Interviewer: The target is a GIY-YIG domain-containing protein from Spirosomataceae: MSMKHYVYILYSSSILKYYIGESAFPVERLIEHNEGRRQKAFTKQTSDWQTFLLIECDNRAKALKIEKKIKSMKSTKYIQNLKKYPEMVDKLQLL

The starting minibinder is: EEEEEEEEVRAIFRALLRFARYKGNRRLEARLSNLSKRYDFSKMSKSEYKAVLQEFIEAIKSEMSDSIAISIIKLFSPFLRRLQ

Designer: Every structure and binding outcome here is computed rather than measured.

Interviewer: The first trial is A11N+L75I+P78V. Binder Ala11 touches target Phe25, Leu75 meets target Val27, Leu30, Thr51 and Leu54, and Pro78 meets target Tyr6 and Leu54. Does predicted affinity rise or fall?

Designer: It rises, making this the baseline. Asn11 adds a hydrogen bond to target Glu28, Ile75 sits against target Pro26, Val27 and Leu54, and Val78 keeps Leu54. The new bond or better hydrophobic fit could explain it.

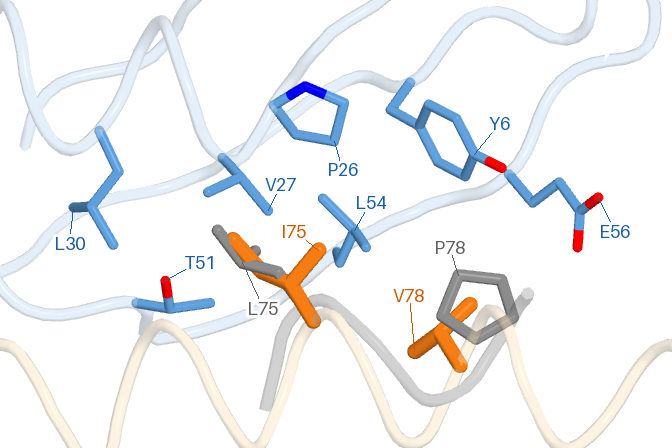
L75I and P78V near target Tyr6, Val27 and Leu54, with old side chains gray, new ones orange and target residues blue. Dashes in these pictures mark polar contacts in a single prediction; some don't hold up in repeat predictions, and the text doesn't count them.

Interviewer: What would you anticipate from R18Y+R82Q? Binder Arg18 forms salt bridges with target Glu32 and Glu35, and Arg82 with target Glu56.

Designer: A large predicted decline. Tyr18 lies against target Glu35 and Arg37, and Gln82 hydrogen-bonds to target Tyr6 and Glu56. Neutral contacts probably cannot replace the lost charge pairs.

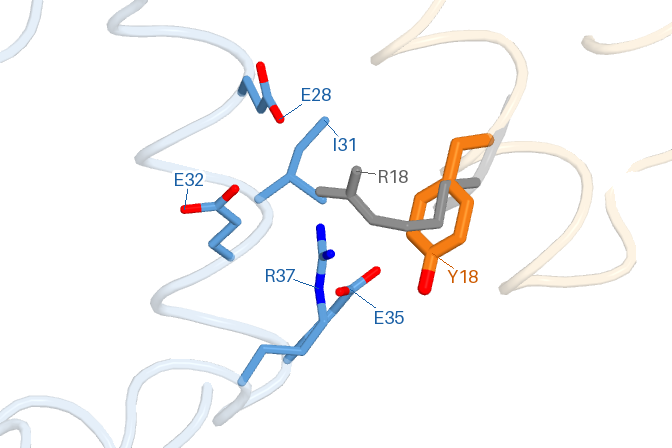
R18Y beside target Glu32, Glu35 and Arg37.

Interviewer: Would E7R+R18L+S71A leave binding unaffected? Binder Glu7 touches target Met3 and Phe25, Arg18 has those salt bridges, and Ser71 meets target Gln50 and hydrogen-bonds to Thr51's backbone.

Designer: No, predicted binding drops sharply, and the binder cannot be placed reliably. Losing Arg18's positive charge may contribute again, but no substitution is isolated.

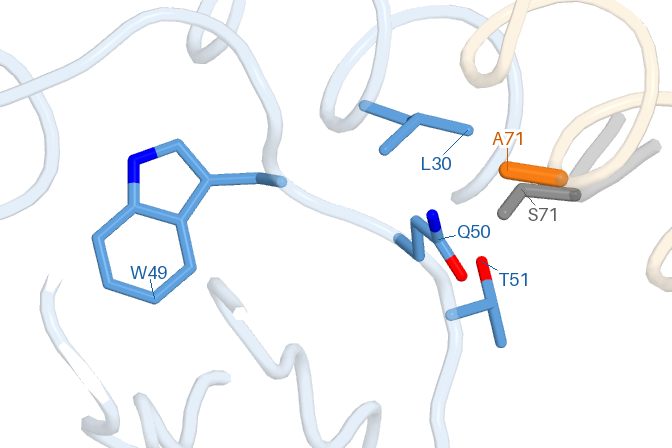
S71A near target Gln50 and Thr51.

Interviewer: Is I72M+F79K an upgrade? Binder Ile72 rests on target Val27 and Ile31, and Phe79 on target Tyr6 and Pro26.

Designer: No, it's a major predicted downgrade, with no dependable bound structure. Lysine brings charge to a largely nonpolar patch, and flexible methionine may fit less snugly than isoleucine.

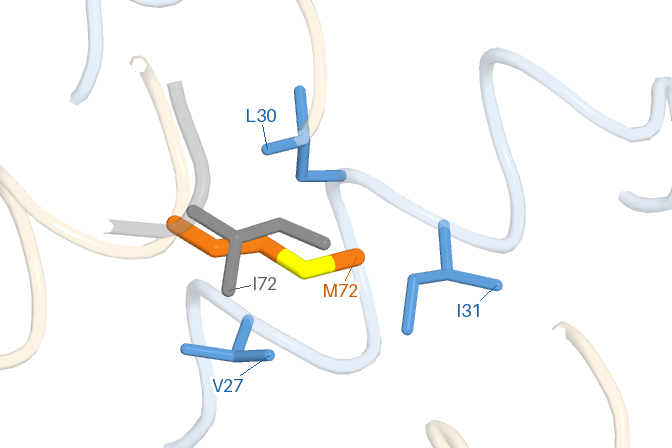
I72M beside target Val27, Leu30 and Ile31.

Interviewer: Does E1I+Y22A+S71R gain or lose affinity? Binder Glu1 has no lasting contact, Tyr22 touches target Glu35, and Ser71 lies against target Gln50 and Thr51.

Designer: It loses a great deal of predicted affinity, and its placement is uncertain. Arginine may be too bulky so near the target's strand, though removing the tyrosine ring could also matter.

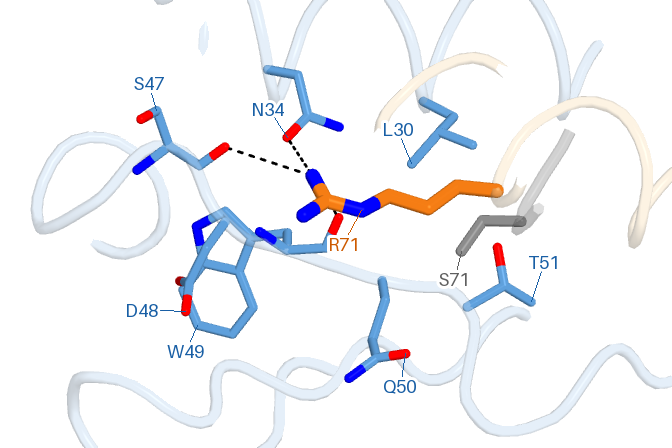
S71R near target Trp49, Gln50 and Thr51.

Interviewer: What do you expect from Y22H+I68K? Binder Tyr22 touches target Glu35, and Ile68 covers target Leu30, Ile31 and Asn34.

Designer: A predicted decline. His22 only grazes Glu35. Lys68 keeps Asn34 and hydrogen-bonds to the backbone of target Ser47, but leaves Leu30 and Ile31. That bond seems poor compensation for lost hydrophobic packing.

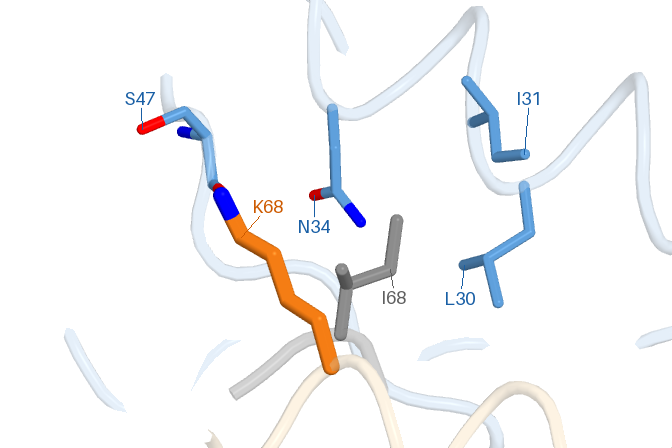
I68K among target Leu30, Ile31, Asn34 and Ser47.

Interviewer: Is binding indifferent to E7L+F19M? Binder Glu7 touches target Met3 and Phe25, and Phe19 touches target Ile31 and Glu35.

Designer: No, predicted binding rises, and this becomes the baseline. Leu7 keeps both partners, while Met19 keeps only Ile31. Leucine plausibly suits its nonpolar neighbours better than glutamate does, though methionine may contribute too.

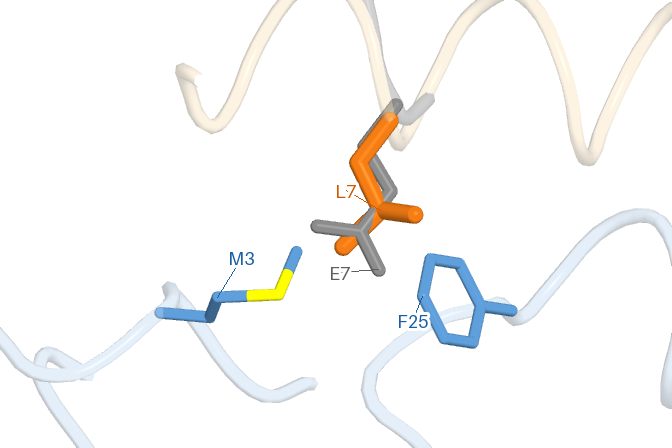
E7L beside target Met3 and Phe25.

Interviewer: Does E1S+S77E+F79H improve on that? Binder Glu1 and Ser77 have no consistent partners, while Phe79 meets target Tyr6 and Pro26.

Designer: No, it's predicted to be a sideways move, so the baseline stays. Ser1 and Glu77 find no steady partners either. His79 loses Pro26 but rests on Tyr6 and hydrogen-bonds to it, perhaps an even trade.

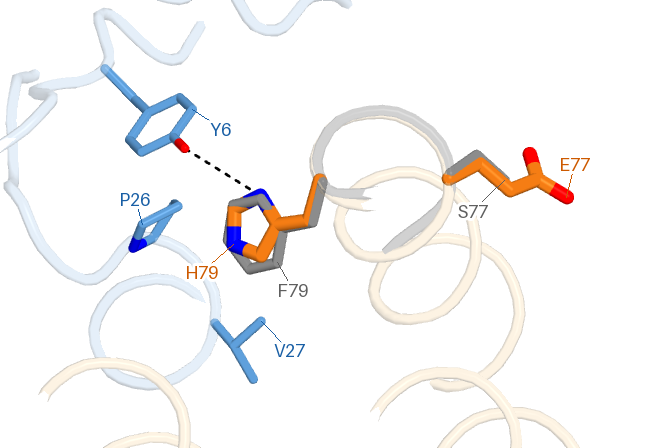
F79H and S77E, with target Tyr6, Pro26 and Val27.

Interviewer: Does affinity go up or down with I72W+I75L? Binder Ile72 touches target Ile31, and Ile75 sits among target Pro26, Val27, Leu30 and Leu54.

Designer: Far down in the prediction, which yields no trustworthy complex. The starting design accommodates Leu75, so crowding by the large tryptophan is the likelier cause.

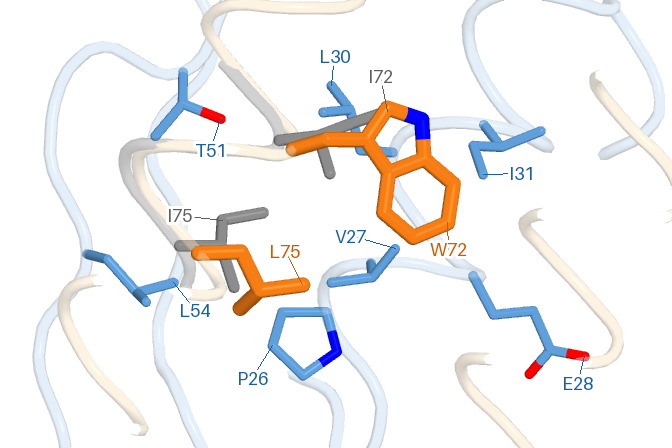
I75L and I72W overlaid on the baseline's pose, near target Val27, Leu30, Ile31 and Leu54.

Interviewer: How should A15S+S71G turn out? Binder Ala15 touches target Glu28, and Ser71 meets target Gln50 and Thr51, bonding to the latter's backbone.

Designer: As a predicted improvement, and we carry both forward. Ser15 stays on Glu28, and Gly71 hydrogen-bonds to Thr51 through its own backbone. Binder Ser67, Ile72 and Ile75 pick up target Asp48, Val27 and Thr51, respectively. Removing the side chain may let this helix settle closer, which would fit the poor results for variants carrying Ala71 or Arg71.

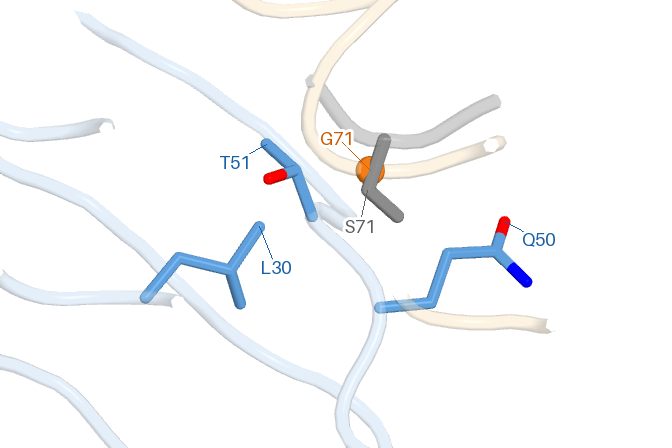
S71G near target Leu30, Gln50 and Thr51.

Interviewer: Would binding hold steady with I72L+F76L+F79H? Binder Ile72 touches target Val27 and Ile31, Phe76 touches Val27 too, and Phe79 meets target Tyr6 and Pro26.

Designer: No, it's predicted to drop. Leu72 shifts to target Leu30 and Ile31, Leu76 scarcely reaches Val27, and His79 keeps only Tyr6. Since His79 is tolerated in an earlier variant, uncovering Val27 is the stronger suspect.

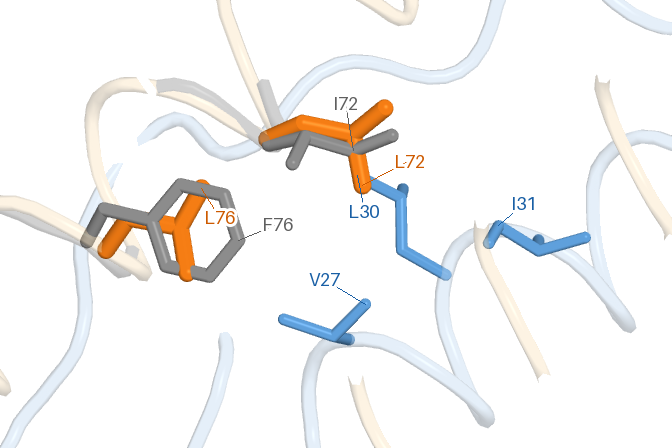
I72L and F76L around target Val27, Leu30 and Ile31.

Interviewer: Is M19F+R82E a step up? Binder Met19 rests on target Ile31, and Arg82 hydrogen-bonds to target Tyr6.

Designer: No, it's a big step down in predicted binding. Phe19 regains target Glu35. Glu82 keeps the Tyr6 bond but sits beside target Glu56, and binder Asn11 loses its bond to target Glu28. Repulsion between Glu82 and Glu56 is a likely cause, as earlier baselines tolerate Phe19.

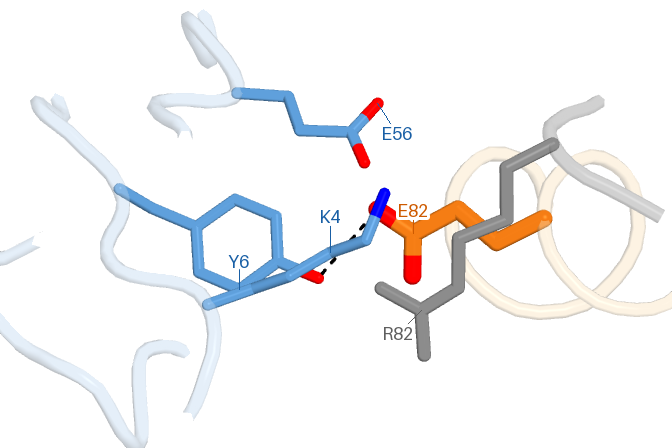
R82E near target Lys4, Tyr6 and Glu56.

Interviewer: Does E2A+E4D gain or lose affinity? Binder Glu2 has no regular partner, and Glu4 touches target Met3.

Designer: Neither; predicted affinity is about the same, and the baseline stands. Ala2 stays free, and Asp4 still touches Met3. This edge of the interface seems forgiving.

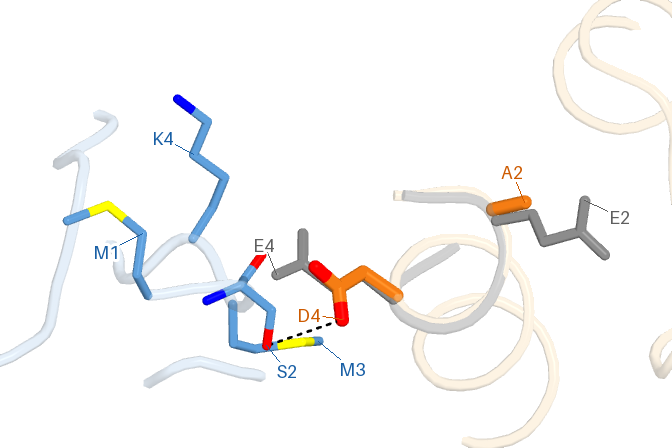
E4D and E2A near target Met1, Ser2, Met3 and Lys4.

Interviewer: What would you anticipate from E4D+K74I? Binder Glu4 touches target Met3. Lys74 hydrogen-bonds to target Gln50 and Thr51's backbone, but lies near positively charged target Lys83.

Designer: Essentially no predicted change, so neither is kept. Asp4 retains Met3, and Ile74 rests on Thr51 without the hydrogen bonds. Relief from charge repulsion may offset their loss.

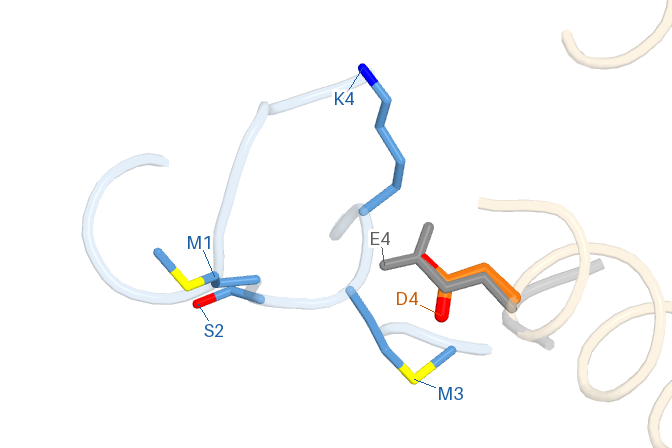
E4D beside target Met3 and Lys4.

Interviewer: Would E8D+I12V leave binding as it is? Binder Glu8 brushes target Tyr6 and Phe25, and Ile12 rests on target Val27.

Designer: No, predicted binding falls. Asp8 just brushes Phe25, and Val12 leaves Val27, hardly reaching target Glu28. Binder Ile72 also loses Val27, and Asn11 loses Glu28. The shorter side chains probably loosen packing here.

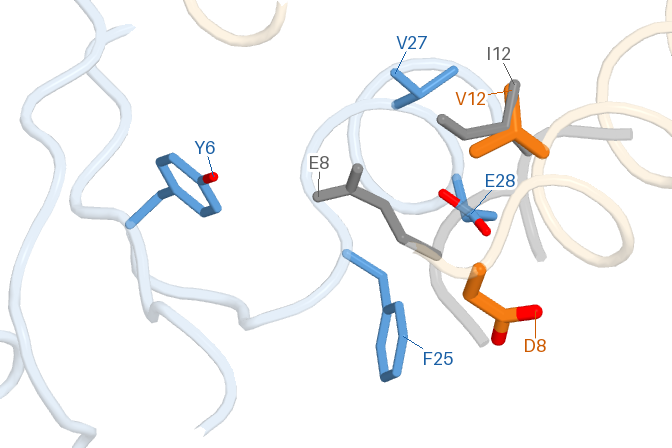
I12V and E8D near target Tyr6, Phe25, Val27 and Glu28.

Interviewer: Is I70L+K74W an upgrade? Binder Ile70 touches target Gln50, and Lys74 bonds to target Gln50 and Thr51.

Designer: No, it's a severe predicted downgrade. Leu70 loses steady contact, while Trp74 lies on target Thr51 and Leu53. Across the interface, binder Asn11 and Ile12 lose target Glu28 and Val27. Ile74 gives up the same hydrogen bonds without evident harm, so tryptophan's bulk or the lost Gln50 packing seems more relevant.

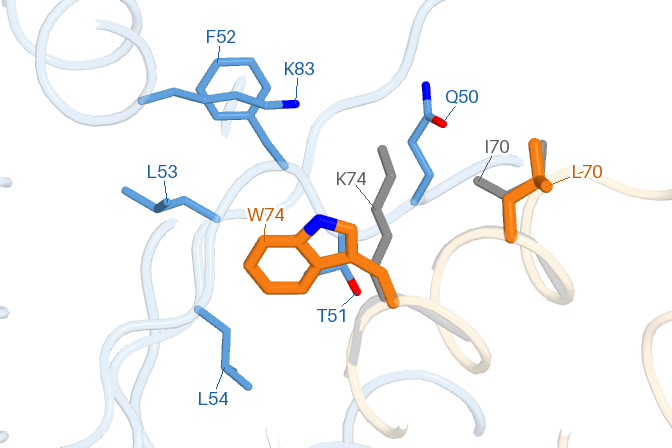
K74W and I70L near target Gln50, Thr51, Leu53 and Lys83.

Interviewer: Does L16R+I75M raise or lower affinity? Binder Leu16 skims target Val27 and Ile31, while Ile75 nestles among target Pro26, Val27, Leu30, Thr51 and Leu54.

Designer: It greatly lowers predicted affinity, leaving no convincing binding position. Methionine may fill that hollow poorly, or arginine may put charge where the binder needs a hydrophobic residue.

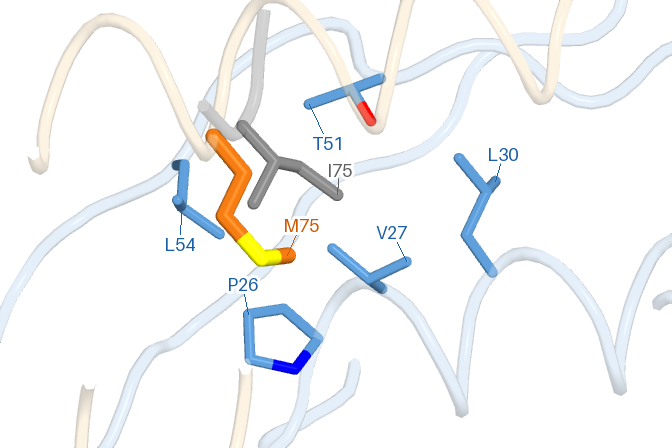
I75M overlaid on the baseline's pose, among target Pro26, Val27, Leu30, Thr51 and Leu54.

Interviewer: Which design comes out best overall?

Designer: The one carrying E7L+A11N+A15S+F19M+S71G+L75I+P78V. It has a confidently modelled interface and far better predicted binding than the start: EEEEEELEVRNIFRSLLRMARYKGNRRLEARLSNLSKRYDFSKMSKSEYKAVLQEFIEAIKSEMSDSIAIGIIKIFSVFLRRLQ

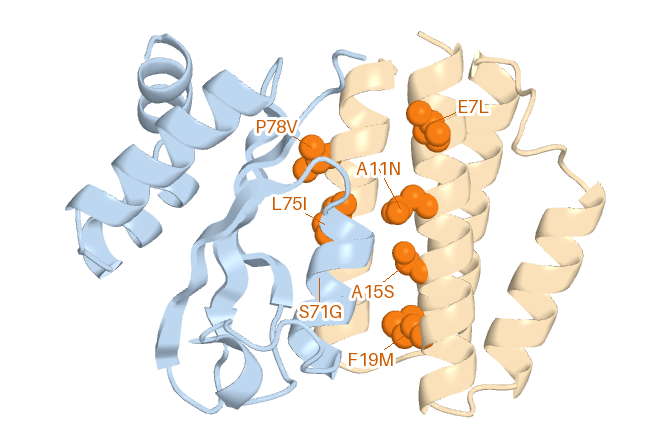
The final complex, with the target pale blue, the binder pale orange and side chains that differ from the start as orange spheres.

Interviewer: What does this target want from a binder?

Designer: The predictions favor close hydrophobic packing over target Val27, Leu30, Ile31 and Leu54, supplied by the binder's first and fourth helices. That means isoleucine at binder positions 12, 68, 72 and 75, supported by Met19, Phe76 and Val78. They also favor nonpolar Leu7 near the target's N-terminus, glycine at 71 against target Thr51, and a ring at 79 against target Tyr6.

Around that core, the favored binder has Asn11 bonding to target Glu28 with Ser15 alongside, Arg18 and Tyr22 facing target Glu35, and Arg82 by target Tyr6 and Glu56. Most substitutions come in groups, so these individual preferences are inferences.

The predictions argue against tryptophan at binder positions 72 or 74, a long side chain at 71, lysine at 68 or 79, and removing the positive charge at 18 or 82. Above all, they favor keeping target Val27 covered with side chains that reach it without crowding.